Fitting an antibody Fv to the ribonuclease P protein component

The site on the ribonuclease P protein component from Candidatus Bipolaricaulota posed a problem of mixed chemistry. Nonpolar patches on its helices, strands and loops lay among arginines and glutamates, so a binder had to cover greasy surface without burying charges that had no partner. Every structure and outcome described here was computed, not measured.

Target sequence: MMNMSPTLGRDHRLRRRRDIAPVFQRGQRLEAPLFSFRILRKEEPTPRLLVVAGRRLGGAVTRNRVKRAVREGFRLHKEAFAYLDTVVIPRKEATRLRPGDLSERLVEEFREVSDGQRNPPHERGLPTEEG

Starting Fv: VH: EVQLVQSGAEVKKPGESLKISCKGSGYDVTKRIIGWVRQMPGKGLEWMGDIFLRSSYIYYSEKFKVQVTISADKSISTAYLQWSSLKASDTAMYYCARMANNEGSAFDYWGQGTLVTVSS VL: DIVMTQTPLSLSVTPGQPASISCRSSQSVELEYGIKYLHWYLQKPGQSPQLLIYEGSNRYEGVPDRFSGSGSGTDFTLKISRVEAEDVGVYYCMQSYDSPKTFGQGTKVEIK

Here is the predicted structure of the unmutated complex.
Amino acid sequence: MMNMSPTLGRDHRLRRRRDIAPVFQRGQRLEAPLFSFRILRKEEPTPRLLVVAGRRLGGAVTRNRVKRAVREGFRLHKEAFAYLDTVVIPRKEATRLRPGDLSERLVEEFREVSDGQRNPPHERGLPTEEG
Amino acid sequence: EVQLVQSGAEVKKPGESLKISCKGSGYDVTKRIIGWVRQMPGKGLEWMGDIFLRSSYIYYSEKFKVQVTISADKSISTAYLQWSSLKASDTAMYYCARMANNEGSAFDYWGQGTLVTVSS
Amino acid sequence: DIVMTQTPLSLSVTPGQPASISCRSSQSVELEYGIKYLHWYLQKPGQSPQLLIYEGSNRYEGVPDRFSGSGSGTDFTLKISRVEAEDVGVYYCMQSYDSPKTFGQGTKVEIK
């Protein structure tokens, strides 16, 4: 039975400055077709999310539609984000997809660039990650 | 070590087709984005488009969208830039470049460039 | 499209003297939390471009500390504290904030 709540619960939101700042300071940065991600590994399994949807995406209606789709993809697939604090930064191209397609694409892209890792490798000098 | 090796220089006539290549090594090419950048003789740099090799998702600059085709063969870690019918105005240096992860959407590694000369 | 305007377009510098290049964007290339989608490249004569500065102010690995970047919003500056012969070439700023990615026109730096 899926949780049909349209909102992301408090335990899954990355909202305090003390929690957000480390993700930008020490988090691994991952680049994907429709999204940029910043991820920081933690010991707690409960994933937390921040969506940064700037004005480059368009007006408030468009930004809110994209945020909702990202939160929905995250909520339905929390296991993919377990043990991470994740910042999701949608690219303008993301605004061209229907919300359901965008939710699916978020999870697909995240899995592809994070590739089953809960402890992201040190980025400098990173060896090839086998497919 | 990370490398992007491009195919060699080309001399073509207008109307001919051409496909040039960019082969990545030293990293998991399928998890990264490759961009194509044009430099016309004596001019600056122009972004043409990007491709994510794993999914073949492609972003085109609107300027270049109908002029070129970007593609990839992920089994050989190679991105392609292709013209179905070259024009003299396609004479330029063409670079491929890898989008950085830790350097935030910057291009961290560049191929050596492929000079394409189109003359009648 | 975000237009990137560099000044000056050409710069002749006595060796050992400082140089400063301005890059101005037609709209902000900065996102919340201080994310600056502005990067600097050097193209030495006959060579491919190389990354110098990313996200406004961060030196890429191996770039000498005489290169520094600063700025925010729409106004960015690349400084070379002491120009050396190996610094000759064309400097480009690039924004990756919005599609299409766009470069400035380039600033040619020459000695003397």
């Amino acid at each position: 039975m899926m949780n049909m709540s349209p909102t992301l619960g408090r335990d899954h939101r990355l909202r305090r400055r003390r929690d957000i700042a480390p993700v930008f300071q020490r988090g691994q940065r991952l680049e994907a077709p429709l999204f940029s991600f910043r991820i920081l590994r933690k010991e707690e399994p409960t994933p937390r999310l921040l969506v940064v949807a700037g004005r480059r995406l368009g007006g408030a209606v468009t930004r809110n539609r994209v945020k909702r789709a990202v939160r929905e993809g995250f909520r339905l697939h929390k296991e993919a984000f377990a043990y991470l604090d994740t910042v999701v930064i949608p690219r303008k191209e993301a605004t061209r997809l229907r919300p359901g397609d965008l939710s699916e694409r978020l999870v697909e892209e995240f899995r592809e660039v994070s590739d089953g890792q809960r402890n992201p490798p040190h980025e400098r000098g990173l060896p090839t990650e086998e497919g | 070590e990370v490398q992007l090796v491009q195919s060699g220089a080309e001399v073509k006539k207008p109307g001919e087709s051409l496909k040039i290549s960019c082969k990545g090594s030293g990293y998991d090419v399928t998890k990264r984005i490759i961009g194509w950048v044009r430099q016309m003789p004596g001019k600056g740099l122009e972004w043409m488009g990007d491709i994510f090799l794993r999914s073949s998702y492609i972003y085109y600059s609107e300027k270049f969208k109908v002029q070129v085709t970007i593609s990839a063969d992920k089994s050989i870690s190679t991105a392609y830039l292709q013209w179905s019918s070259l024009k003299a105005s396609d004479t330029a240096m063409y670079y491929c470049a890898r989008m950085a992860n830790n350097e935030g959407s910057a291009f961290d590694y560049w191929g050596q460039g492929t000079l394409v000369t189109v003359s009648s | 499209d975000i237009v990137m305007t560099q000044t000056p377009l050409s710069l002749s510098v006595t060796p050992g003297q400082p140089a400063s290049i301005s890059c101005r964007s037609s709209q902000s290339v900065e996102l919340e939390y201080g994310i600056k989608y502005l990067h600097w490249y050097l193209q030495k004569p006959g060579q491919s471009p190389q990354l110098l500065i990313y996200e406004g102010s961060n030196r890429y690995e191996g770039v000498p500390d005489r290169f520094s970047g600063s700025g925010s919003g729409t106004d960015f500056t690349l400084k070379i504290s002491r120009v050396e012969a190996e610094d000759v070439g064309v400097y480009y700023c690039m924004q990756s904030y919005d599609s299409p990615k766009t470069f400035g026109q380039g600033t040619k730096v020459e000695i003397k």

Numbering runs sequentially along each chain and follows no antibody scheme. Binder residues carry VH or VL, and residues without a chain label belong to the target. Initially, VH lay against the stretch from R29 to L34, while the first VL loop covered I20, F24, L50 and V52. Each variant was made from the best design up to that point, called the parent sequence.

1. For VL L31F, the model expected binding to fall. The leucine, in CDR-L1, had rested against V52, and the phenylalanine kept that contact while reaching G54 and I89. The extra contacts did not explain the loss, although a rigid ring may have fitted less comfortably than a smaller, branched side chain. The leucine stayed.

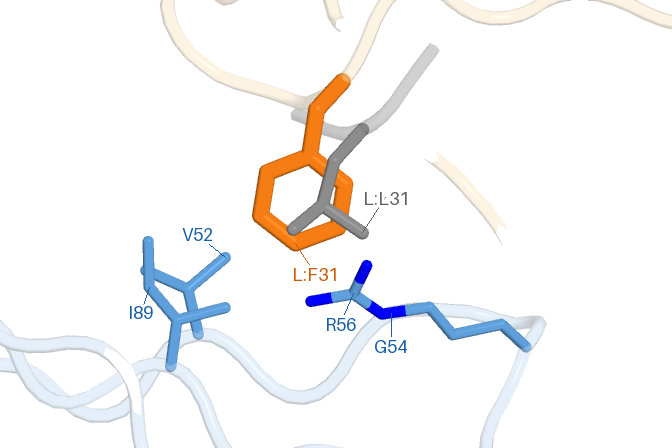
VL L31F is shown near target V52, G54, R56 and I89, with the old side chain gray, the new one orange and target residues blue. These views use one predicted model apiece and draw its polar contacts as dashes; the description keeps to bonds found in a majority of the models.

2. The VH D28T + VH Y57F variant was predicted to bind about as well as the parent sequence, and was not kept. In CDR-H1, the threonine gave up the aspartate's contact with E129 and only grazed E130. In CDR-H2, the phenylalanine still covered P33 and L34 and also reached R105, but nearby VH Y59 lost its hydrogen bonds to the backbone of P33 and L34. Gains and losses may have cancelled.

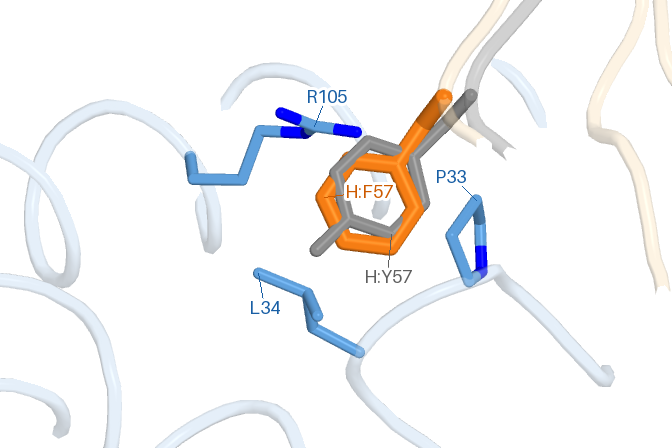
VH Y57F is shown with target P33, L34 and R105.

3. VH I33F was expected to strengthen the complex. The isoleucine, in CDR-H1, had met only A32, whereas the ring spanned A32 and P33. Aromatic faces pack well against proline, which probably outweighed the loss of the hydrogen bond from VH Y59 to the L34 backbone. This variant became the parent sequence.

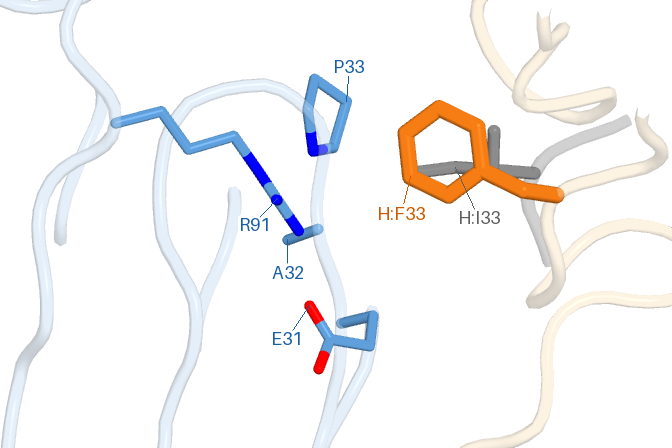
VH I33F is shown with target E31, A32, P33 and R91.

4. The VH N102Q + VL S99D variant performed on par with the parent sequence in the predictions. In CDR-H3, the asparagine had only brushed Q28 and R29, while the glutamine made a backbone hydrogen bond to R29 and lay against H122. In CDR-L3, the aspartate lost the serine's glancing contacts with K92 and E93. The exchange brought no apparent net benefit, and neither substitution was retained.

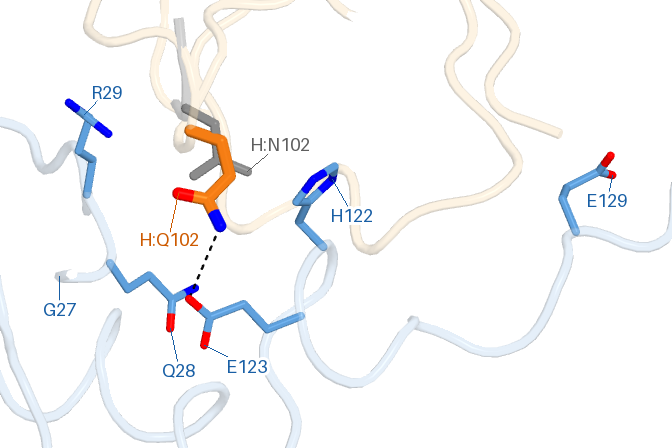
VH N102Q is shown with target Q28, R29, H122 and their neighbours.

5. The prediction for VH N101R + VL D98A placed it far below the parent sequence. The CDR-H3 asparagine had sat against R29 and L30, hydrogen bonding to E129 and the E31 backbone. Arginine kept L30 and formed a salt bridge with E129, but let go of R29 and E31. In CDR-L3, alanine removed a salt bridge to K92, and elsewhere VH Y59 lost its packing against P33. The new ion pair evidently did not pay for all this, though the cost could not be assigned to either substitution. Both were discarded.

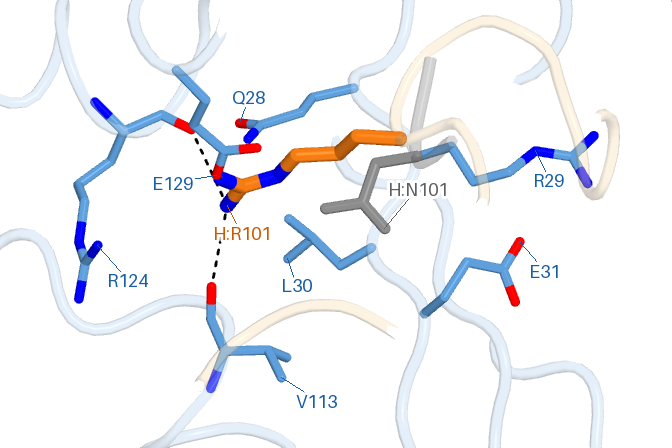
VH N101R is shown with target R29, L30, E31, E129 and their neighbours.

6. Following VH S105N + VL Y60N, the modelled complex showed impaired binding, and the pair was dropped. The CDR-H3 serine had skimmed E31, and the asparagine skimmed both E31 and R91 without engaging either firmly. VL position 60, in CDR-L2, made no lasting target contact before or after. These contacts offered no clear explanation.

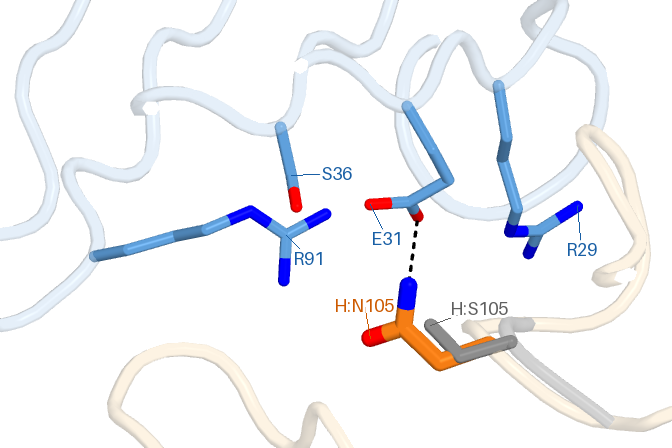
VH S105N is shown with target R29, E31, S36 and R91.

7. For VH Y57L + VH S105Y, the model expected binding to fall sharply. The leucine held P33 but lost L34, which the aromatic ring had also covered. The new CDR-H3 tyrosine pressed against E31 and R91, where serine had hardly reached the target. The Fv shifted, and VH N101 lost its hydrogen bond to the E31 backbone. Added bulk may have displaced the binder just as its hold on L34 was removed, but neither substitution was tested alone. The parent sequence stood.

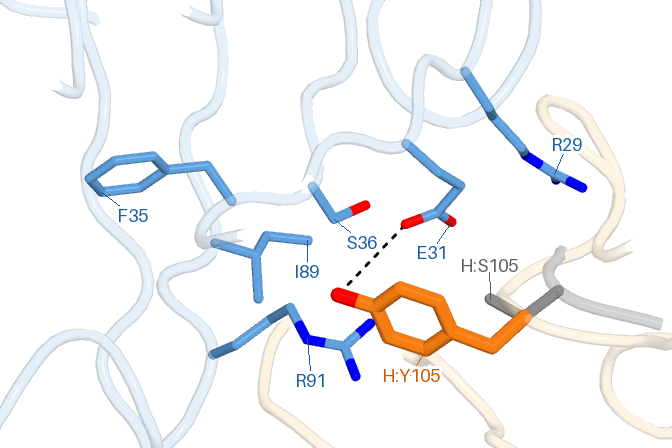
VH S105Y is shown with target E31, S36, R91 and their neighbours.

8. The VL E55Y variant was predicted to bind far worse and was set aside. This CDR-L2 glutamate had formed salt bridges with both R29 and R38. With tyrosine there, the Fv could not be placed reliably, so no new contacts could be read. Most likely, a bulky neutral ring was a poor replacement for a carboxylate that balanced two arginines.

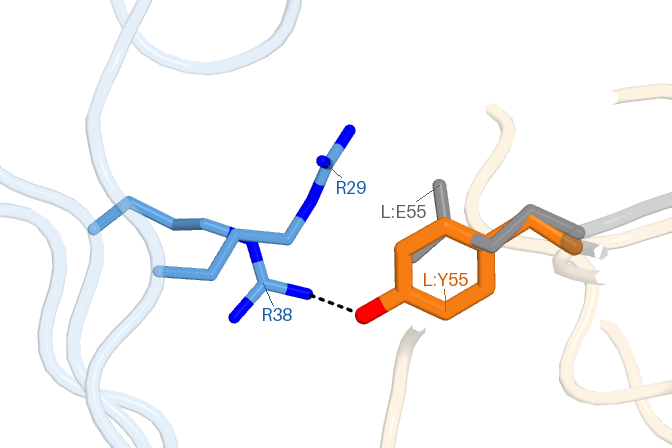
VL E55Y is shown with target R29 and R38.

9. VH G104Y was expected to weaken the complex severely. The glycine, in CDR-H3, had made only light contact with R29 and E31, yet the tyrosine variant had no trustworthy binding orientation. There may have been no room for a large side chain, or the loop may have needed backbone angles that glycine adopts most easily. The glycine was retained.

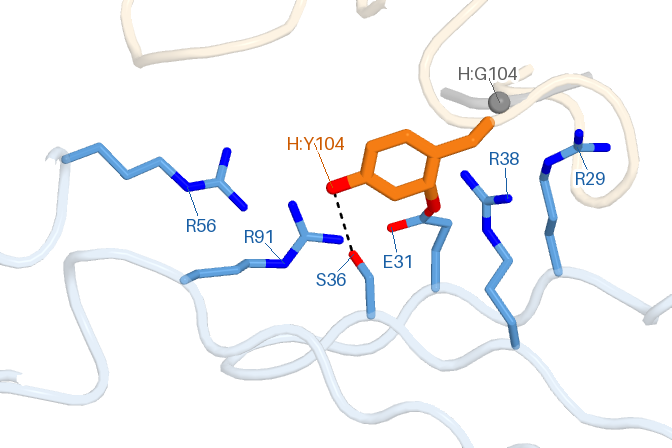
VH G104Y is shown with target R29, E31, S36, R38 and other nearby residues.

10. The VH K31R + VL Y97E variant matched the parent sequence in predicted binding and was not carried forward. In CDR-H1, arginine preserved the lysine's salt bridge to D115. In CDR-L3, glutamate still lay against R56, with a salt bridge replacing the tyrosine's backbone hydrogen bond. VH R32 also paired with E130, and VL D98 gained packing against K92. Exposed ion pairs often return little more than they cost in lost hydration, which could explain the tie.

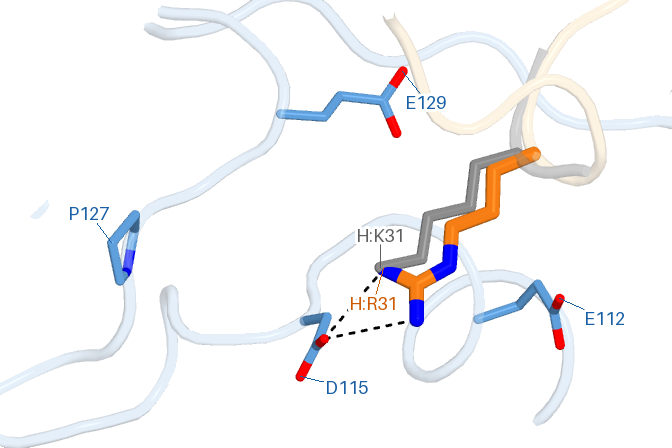
VH K31R is shown with target E112, D115, P127 and E129.

11. The calculation placed VH F33L below the parent sequence. Leucine retained A32 but lost P33, and the salt bridge from VL D98 to K92 also disappeared. Neither isoleucine nor leucine had packed against the proline from this position, suggesting that the ring's reach and flat face mattered beyond simple hydrophobicity. The phenylalanine stayed.

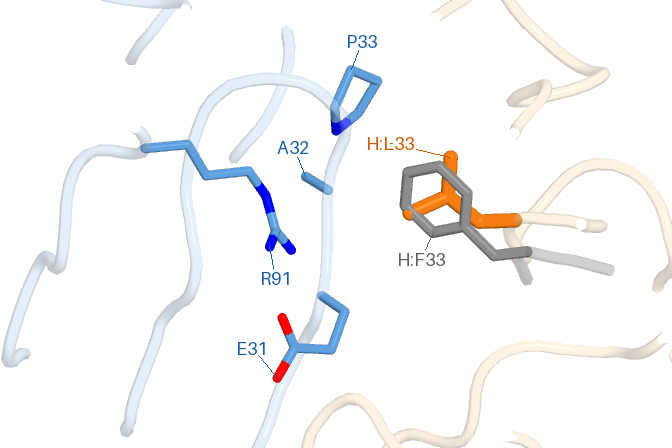
VH F33L is shown with target E31, A32, P33 and R91.

12. Following VL E32Y, the complex showed poorer predicted binding. The CDR-L1 glutamate had scarcely met V52, whereas tyrosine packed against it, so the contacts did not account for the result. As at VL position 31, adding an aromatic ring beside V52 did not help, and the substitution was dropped.

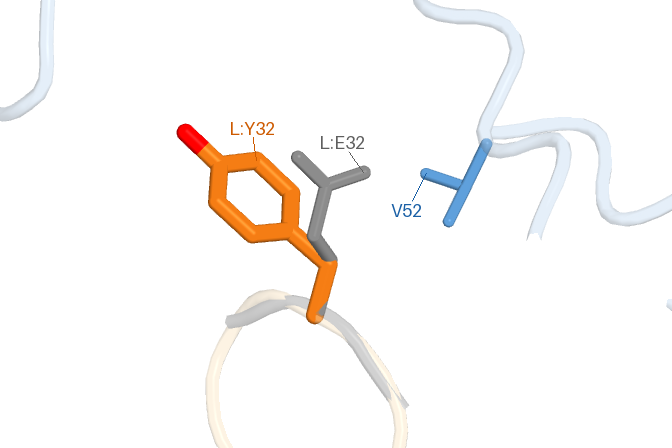
VL E32Y is shown with target V52.

13. For VH G104L + VL Y33L, the model expected a steep fall in binding, and neither was kept. The CDR-L1 tyrosine had covered I20, F24, L50 and V52, and the glycine had lain lightly against R29 and E31. The variant gave no dependable arrangement of the complex. Leucine may have been too small for the nonpolar patch, but bulk at VH position 104 had already been disruptive alone and could have explained the whole result.

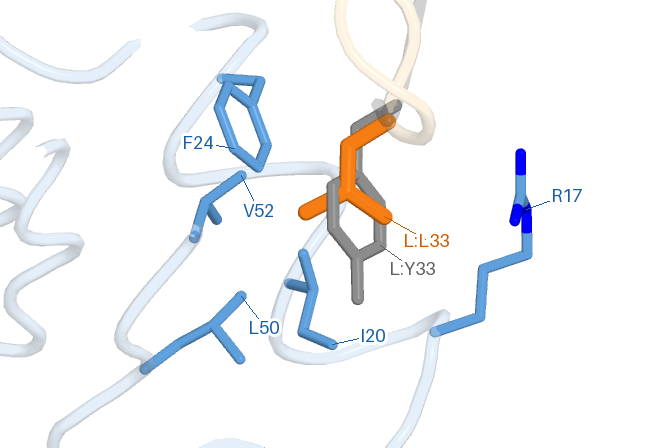
VL Y33L is shown with target R17, I20, F24, L50 and V52.

14. The VH D108Q + VL G56A variant was predicted to bind better and became the parent sequence. Neither position, in CDR-H3 and CDR-L2 respectively, touched the target consistently before or after, and VH N101 even lost its hydrogen bond to the E31 backbone. The contacts therefore did not explain the gain. Removing a charge or restricting a flexible backbone might have helped indirectly, but the two effects were not separated.

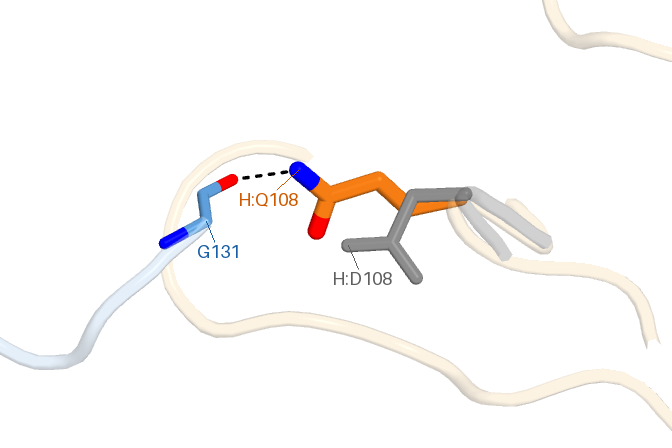
VH D108Q is shown with target G131.

15. VH A100S + VH E103S was expected to strengthen the complex, and both were carried forward. In CDR-H3, VH S100 came just within reach of R29, which the alanine had not, and VH S103 grazed R29 as the glutamate had. The clearer changes lay elsewhere: VH F52 gained packing against E112, and framework residue VL Y54 against R29. The two serines together may have let the loop and its neighbours settle more closely onto the target.

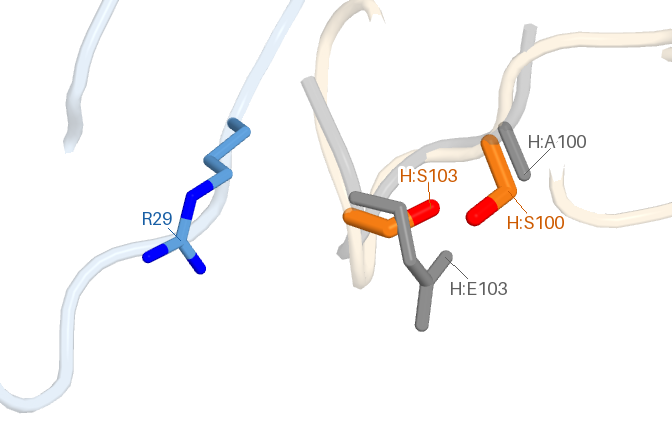
VH A100S + VH E103S is shown with target R29.

16. The VL E32A + VL Y33F variant performed worse than the parent sequence in the predictions and was not adopted. Alanine brushed V52 as glutamate had, and phenylalanine retained the tyrosine's contacts with I20, F24, L50 and V52. On the other chain, VH Y59 lost a hydrogen bond to E93. The local contacts left the decline unexplained, and either the missing carboxylate or the missing hydroxyl could have contributed.

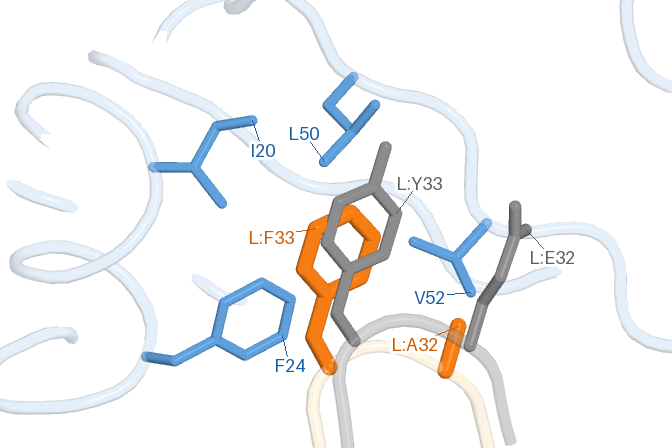
VL E32A + VL Y33F is shown with target I20, F24, L50 and V52.

The best design overall was variant 15, which carried VH I33F + VH A100S + VH E103S + VH D108Q + VL G56A. It was predicted to bind far better than the starting Fv, and its interface was modelled with confidence.

Final Fv: VH: EVQLVQSGAEVKKPGESLKISCKGSGYDVTKRFIGWVRQMPGKGLEWMGDIFLRSSYIYYSEKFKVQVTISADKSISTAYLQWSSLKASDTAMYYCARMSNNSGSAFQYWGQGTLVTVSS VL: DIVMTQTPLSLSVTPGQPASISCRSSQSVELEYGIKYLHWYLQKPGQSPQLLIYEASNRYEGVPDRFSGSGSGTDFTLKISRVEAEDVGVYYCMQSYDSPKTFGQGTKVEIK

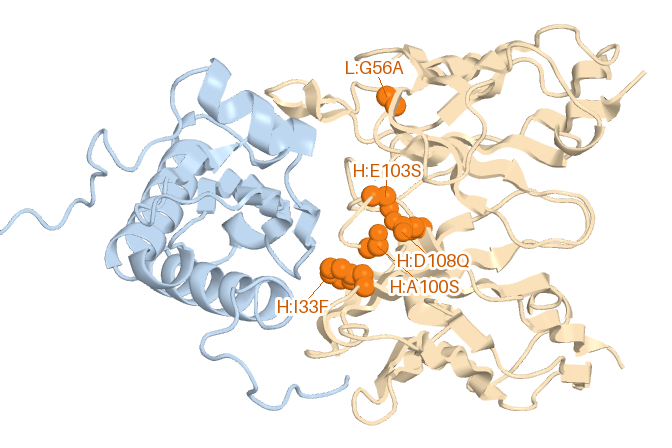
The whole final complex is shown with the target pale blue, the binder pale orange and side chains that differ from the start as orange spheres.

Taken together, the predictions favored aromatic cover for two nonpolar patches. Around the target's A32 to L34 loop, that meant VH F33, which outperformed both aliphatic alternatives, alongside VH F52 and a ring at VH position 57, with VH Y59 hydrogen bonding to E93 and the P33 backbone. Over I20, F24, L50 and V52, it meant keeping VL Y33, supported by VL I35 against F24.

Among the polar contacts, the clearest preference was for a carboxylate at VL position 55, facing R29 and R38. The favored design also paired VL D98 with K92 and VH R54 with E112, and used backbone hydrogen bonds to link VH N101 and VH N102 to R29 and VL Y97 to R56, although no variant isolated these contributions. In CDR-H3, the predictions favored small residues: glycine at VH 104 and, on evidence from paired substitutions, serines at VH 100, 103 and 105. They also favored VH Q108 together with VL A56, away from direct contact. They argued against bulk at VH 104 and probably VH 105, against trading VL E55 for a neutral ring, and against new aromatics at VL 31 or 32, where more contact with the target came with weaker predicted binding.